The target is the DUF6894 domain-containing protein from Sphingomonas.

Target sequence: MPAYRFRLCTPDHHPHTAERRELPDLRQALIAGHSLARALLRHRNGRTPVRGSLDIEDDGDQPVARILLADLARQLS

Starting nanobody, numbered sequentially along the chain: QVQLVETGGGLVQPGGSLRLSCTASGYTSGDVFMNWVRQAPGKGLEWLSGIWVPLNSTYYVDSVKGRFTISRDNAKNTLYLQMNSLQPDDTAVYFCARDDLNTPGPEYSYWGQGTQVTVSS

Here is the predicted structure of the unmutated complex.
């Protein structure tokens, strides 16, 4: 089963440890990434929007998606 | 309930183009991916492309990048797939499918009935 890495990238922070998940395809990785990004934003509890992105990479370390957290936060508010 | 209807399939020669449409009715808003999926004869389902509706973010499998373009017309609740440089291997039934983030699992939340695309001389 393919593996994907989910990495939180922020401009004022060290690179975070990527969460690795085995998922059947890119579609499932995209769903998981958007769900995770939404969950991260909910834990902000009214703080200013998070600057940065949630990045998804495949087994070959190829970037497959970048979810901009500020854009998603505006859509959710 | 959400209803999805695909149109635009047909017979086309190799190298040709088609534009598929998927019209949605019913409850159509929310945190959703809209997707194009195909099933070639004797094969399983193959996810091709998706659009994250709230931000219009588009995604493709490598095999169709540069040839296929997903787009959406918000006013018409219509999803499109522009297919260029079609080859016989693109022959399949093409489905529009919806993923709701509030419905966990590997299954699409809603499907259309599909439209046949045949690429042949």
């Amino acid at each position: 089963m393919p593996a994907y890495r989910f990495r939180l990238c922020t401009p004022d922070h060290h690179p975070h440890t990527a969460e690795r998940r085995e998922l059947p395809d890119l579609r499932q990785a995209l769903i998981a990434g958007h769900s995770l990004a939404r969950a991260l934003l909910r834990h902000r509890n009214g703080r200013t929007p998070v600057r940065g992105s949630l990045d998804i990479e495949d087994d070959g370390d190829q970037p497959v998606a970048r979810i901009l957290l500020a854009d998603l936060a505006r859509q959710l508010s | 309930q959400v209803q999805l209807v695909e149109t635009g399939g047909g017979l086309v020669q190799p190298g040709g183009s088609l534009r598929l449409s998927c019209t949605a009715s019913g409850y159509t808003s929310g945190d959703v991916f809209m997707n194009w999926v195909r099933q070639a004869p004797g094969k399983g389902l193959e996810w091709l492309s998706g659009i994250w509706v709230p931000l219009n973010s588009t995604y493709y499998v490598d095999s169709v990048k540069g040839r296929f373009t997903i787009s959406r017309d918000n006013a018409k609740n219509t999803l499109y797939l522009q297919m260029n440089s079609l080859q016989p291997d693109d022959t399949a039934v093409y489905f529009c499918a919806r993923d709701d983030l509030n419905t966990p699992g590997p299954e699409y939340s809603y499907w259309g009935q599909g439209t046949q695309v045949t690429v042949s001389s």

Every structure and outcome here is a model's prediction, not a laboratory measurement.

## Candidate 1: positions 33, 59 and 99

With Phe33Tyr, Tyr59Leu and Asp99Phe in the nanobody, computed binding goes down sharply. In the baseline, the best design so far, Phe33 and Tyr59 both rest against target Leu30 and His34, while Asp99 forms a salt bridge with target Arg27. Phenylalanine cannot replace that charge pairing, but the variant has no reliable pose, so the cause is uncertain.

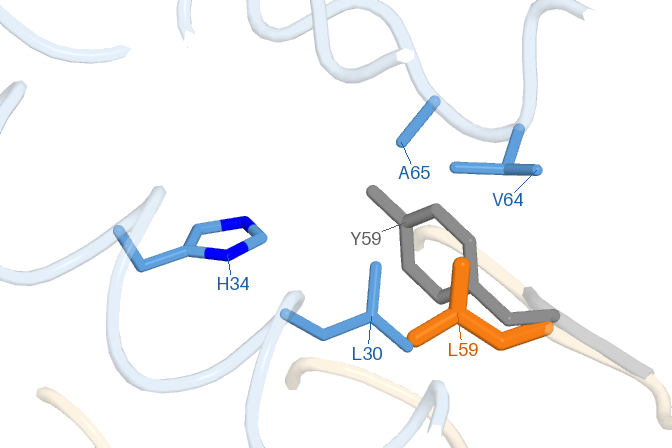
Tyr59Leu overlaid on the baseline pose, with the old side chain gray, the new one orange, and target Leu30, His34, Val64 and Ala65 blue. The close-ups each come from a single predicted structure, whose polar contacts are dashed; the text follows the consensus of the predictions, so the two can differ.

## Candidate 2: positions 31, 33 and 59

Asp31Thr, Phe33Leu and Tyr59Arg are together predicted to be very harmful. The model cannot place this variant confidently. Threonine lacks the charge that pairs Asp31 with target Arg38, and arginine may suit the hydrophobic patch at target Leu30 and Ala65 poorly.

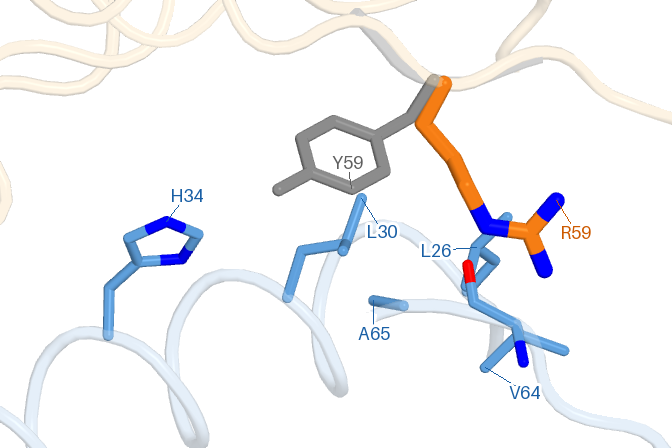
Tyr59Arg overlaid on the baseline pose, near target Leu30, His34 and Ala65.

## Candidate 3: positions 33, 52 and 106

Phe33Leu, Trp52Phe and Pro106Gly are predicted to be harmless but bring no gain, so the baseline stays. Leu33 only grazes the target, Phe52 keeps a ring against target His34, and Gly106 loses the backbone hydrogen bond to target Arg27. New contacts, including a hydrogen bond from binder Ser109 to that arginine, may compensate.

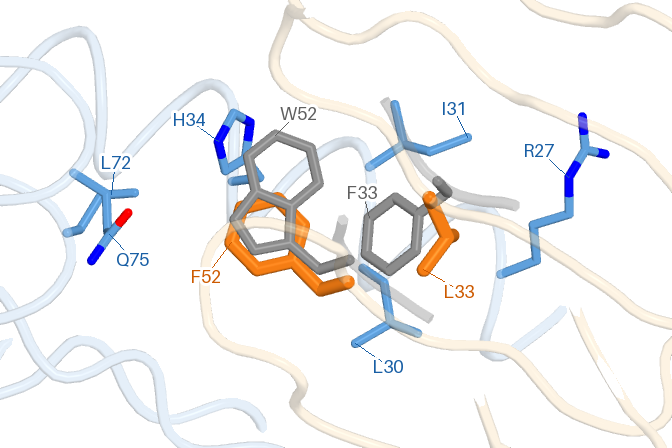
Phe33Leu and Trp52Phe beside target Arg27, Leu30, Ile31 and His34.

## Candidate 4: positions 31 and 102

Asp31Arg with Asn102Ser sends computed binding far down. No dependable pose emerges. Binder Asn102 only brushes target Arg38 in the baseline, whereas Asp31 forms a salt bridge with it, so repulsion between two arginines is a plausible cause.

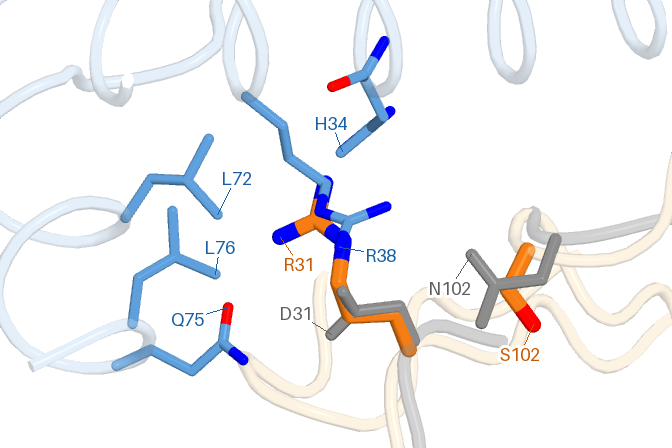
Asp31Arg and Asn102Ser overlaid on the baseline pose, near target His34, Arg38 and Gln75.

## Candidate 5: positions 52, 59 and 105

The combination of Trp52Leu, Tyr59Asn and Gly105Phe is predicted to be strongly harmful. It removes two rings that lie against target His34 and adds bulk where glycine skims target Gln28. Either could matter, but there is no trustworthy pose to inspect.

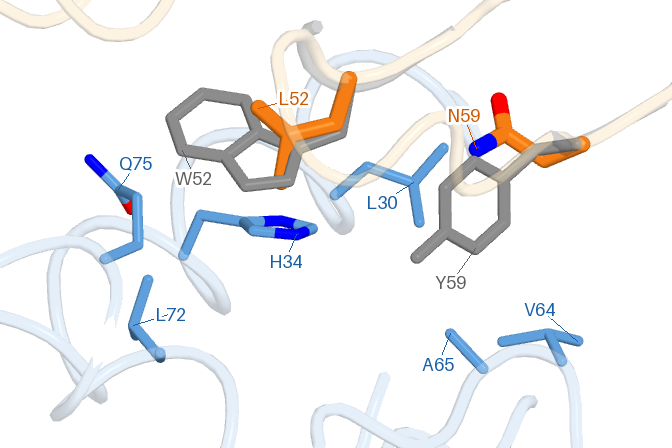
Tyr59Asn and Trp52Leu overlaid on the baseline pose, near target Leu30, His34 and Ala65.

## Candidate 6: positions 54 and 102

With Pro54Leu and Asn102Tyr, computed binding goes up substantially, and both enter the baseline. In CDR2, Leu54 keeps proline's contact with target Gln75 and also reaches target Leu76, a natural hydrophobic partner. In CDR3, Tyr102 lies against target Arg38. Binder Asp31 also gains a hydrogen bond to target His34, although binder Phe33 and Tyr59 lose contact with that histidine. Neither substitution can be credited alone.

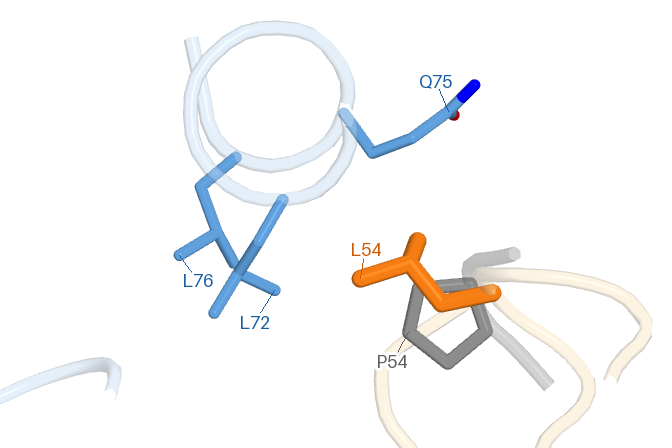
Pro54Leu beside target Leu72, Gln75 and Leu76.

## Candidate 7: positions 54, 105 and 108

Leu54Tyr, Gly105Arg and Tyr108Leu take computed binding far below the new baseline. Tyr54 touches target Gln75 but not Leu76, and binder Trp52 loses target Ile67 and Leu72, suggesting a poorer hydrophobic fit for CDR2. Arg105 hardly engages the target, while Leu108 still meets target Arg27.

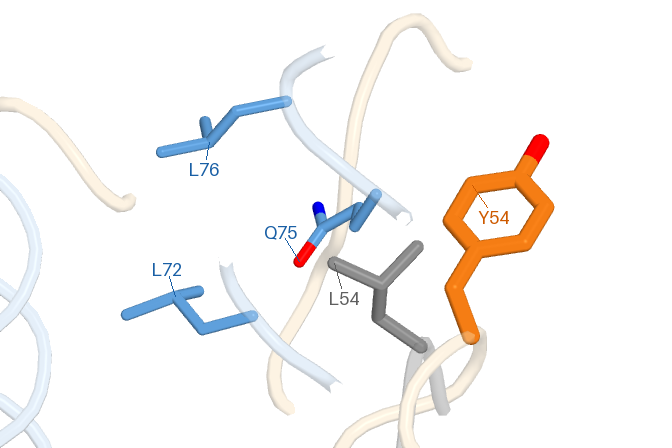
Leu54Tyr beside target Leu72, Gln75 and Leu76.

## Candidate 8: positions 99 and 106

Pairing Asp99Arg with Pro106Ala is predicted to be very harmful. The model finds no convincing pose. Pro106 makes only glancing contacts in the baseline, so the likelier problem is a positive charge replacing the acidic partner of target Arg27.

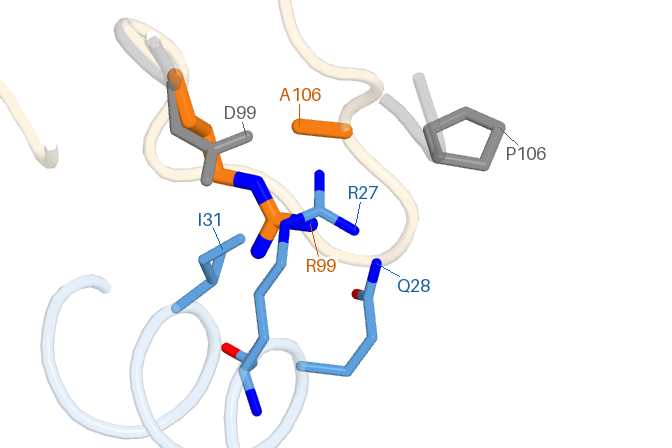
Asp99Arg and Pro106Ala overlaid on the baseline pose, near target Arg27, Gln28 and Ile31.

## Candidate 9: positions 99 and 105

After Asp99Ser and Gly105Thr, computed binding drops steeply. The salt bridge to target Arg27 becomes a hydrogen bond, and Thr105 makes no lasting contact. Serine may be too short to serve as well, or threonine may restrict a loop that needs glycine's flexibility.

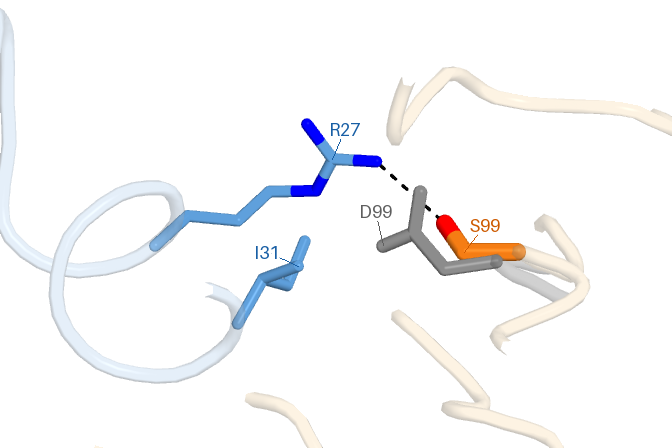
Asp99Ser beside target Arg27 and Ile31.

## Candidate 10: positions 101 and 108

Leu101Tyr and Tyr108Glu, both in CDR3, are predicted to be highly harmful together. The pose shifts, with Tyr101 meeting target Ser35 and Arg38 instead of His34. Glu108 loses tyrosine's contact with target Arg27 despite its complementary charge, so simply adding an acid nearby does not secure a salt bridge.

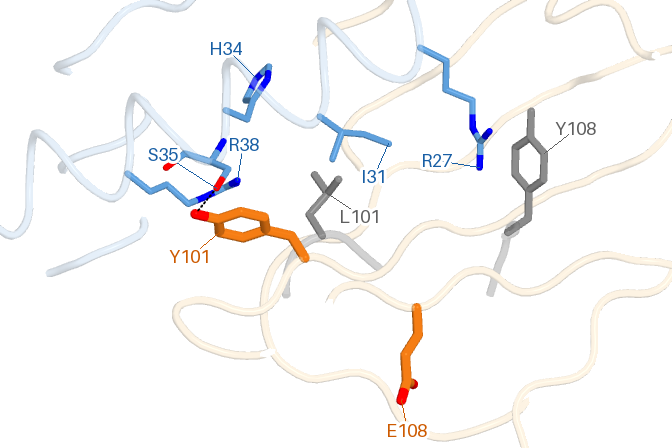
Leu101Tyr and Tyr108Glu beside target Arg27, His34, Ser35 and Arg38.

## Candidate 11: positions 33, 52 and 102

Phe33Leu, Trp52Phe and Tyr102Asn are predicted to be helpful as a set, and all carry forward. Leu33 keeps the contacts with target Leu30 and Ile31. Phe52 holds target His34 and Ile67 while trading Leu72 for Leu30. The restored Asn102 hydrogen-bonds to target Arg38, a good partner for its amide oxygen. The first two substitutions bring no gain in candidate 3, so any benefit from them may depend on context.

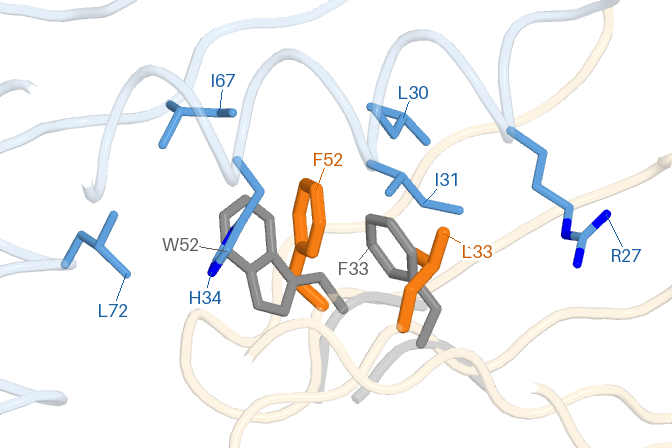
Trp52Phe and Phe33Leu beside target Leu30, Ile31, His34 and Ile67.

## Candidate 12: positions 55, 59 and 99

With Leu55Tyr, Tyr59Leu and Asp99Arg, computed binding goes down heavily. No pose is reliable. In the baseline, Leu55 sits against target Asp71 and Leu72, where tyrosine might crowd, and Tyr59 makes a hydrogen bond to the backbone of target Arg66 that a leucine side chain cannot. Arg99 again risks repelling target Arg27.

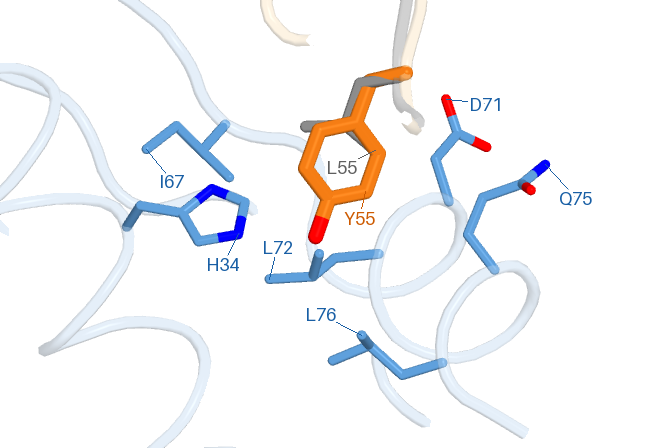
Leu55Tyr overlaid on the baseline pose, near target Asp71, Leu72 and Gln75.

## Candidate 13: positions 31, 35 and 99

Combining Asp31Gln, Asn35Trp and Asp99Tyr is predicted to be severely harmful. It removes the acids that pair with target Arg38 and Arg27 and puts two large rings near the latter. Lost attraction and crowding are both plausible, though the variant cannot be placed with confidence.

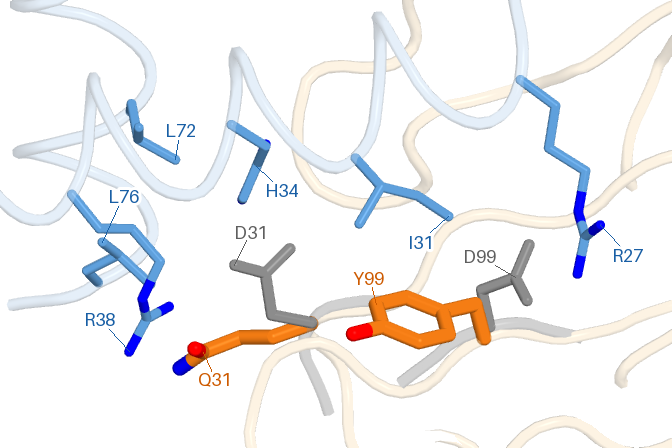
Asp31Gln and Asp99Tyr overlaid on the baseline pose, near target Arg27, His34 and Arg38.

## Candidate 14: positions 55, 59 and 102

Leu55Val, Tyr59Phe and Asn102Phe bring computed binding down sharply. Val55 and Phe59 keep their packing partners, and Phe102 rests on target Arg38. However, the hydrogen bonds from position 59 to the target Arg66 backbone and from 102 to Arg38 both disappear, which may explain part of the drop.

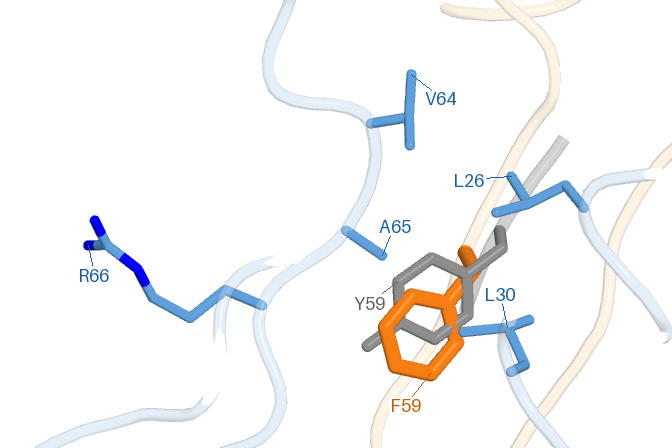
Tyr59Phe beside target Leu30, Ala65 and Arg66.

## Candidate 15: positions 35 and 109

Asn35Tyr with Ser109Thr is predicted to be harmful. Tyr35 gains packing and a hydrogen bond with target Arg27, which Thr109, like serine, only brushes. Meanwhile binder Leu33 and Asp99 lose contact with target Ile31, so the added ring may cost its neighbours more than it contributes.

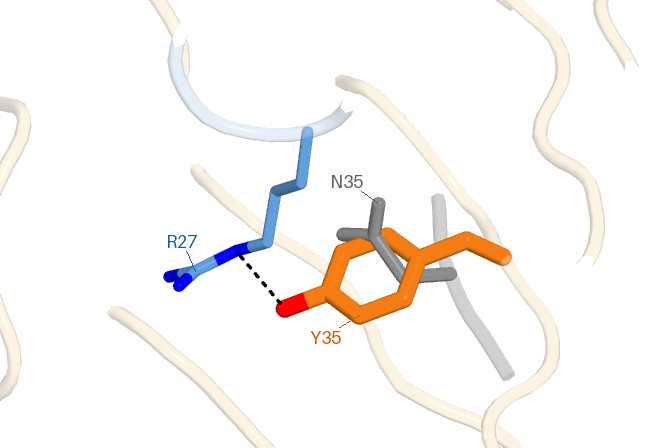
Asn35Tyr beside target Arg27.

## Candidate 16: positions 99, 104 and 106

With Asp99Asn, Pro104Gly and Pro106Ala, computed binding goes up, and all three are kept. Asn99 replaces the salt bridge to target Arg27 with a hydrogen bond, and that arginine gains further hydrogen bonds from binder Tyr108 and the Ala106 backbone. Ala106 also meets target Gln28, while Gly104 makes no stable contact. Removing two prolines may let CDR3 settle around the arginine, though no substitution is tested alone.

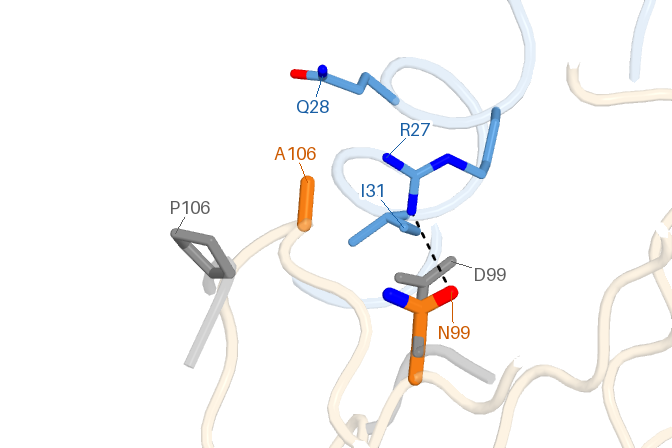
Asp99Asn and Pro106Ala beside target Arg27, Gln28 and Ile31.

## What the predictions favor

Candidate 16 is the best design overall, with computed binding far above the start. It carries Phe33Leu, Trp52Phe, Pro54Leu, Asp99Asn, Pro104Gly and Pro106Ala, and its interface is confidently predicted.

Final sequence: QVQLVETGGGLVQPGGSLRLSCTASGYTSGDVLMNWVRQAPGKGLEWLSGIFVLLNSTYYVDSVKGRFTISRDNAKNTLYLQMNSLQPDDTAVYFCARNDLNTGGAEYSYWGQGTQVTVSS

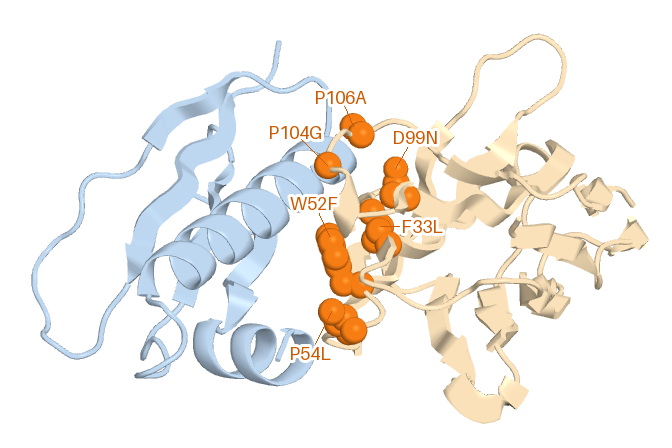
The final complex, with the target pale blue, the binder pale orange and side chains that differ from the start as orange spheres.

The predictions favor hydrophobic packing combined with polar partners for two target arginines. Binder Leu33, Trp47, Phe52, Tyr59 and Leu101 cover the target's helical face at Leu26, Leu30, Ile31 and His34, while leucines at binder positions 54 and 55 cover target Asp71, Leu72, Gln75 and Leu76. Target Arg38 is best served by an acid at binder position 31 and a hydrogen-bond partner at 102. Target Arg27 suits Asp or Asn at binder position 99, supported by Tyr108 and the CDR3 backbone, so a salt bridge there is not essential.

The predictions disfavor arginine, aromatic rings or serine at binder position 99, large rings at 35, and replacing Asp31, Leu54, Leu55, Tyr59, Leu101, Gly105 or Tyr108. Each of these cautions is inferred from candidates with several substitutions at once.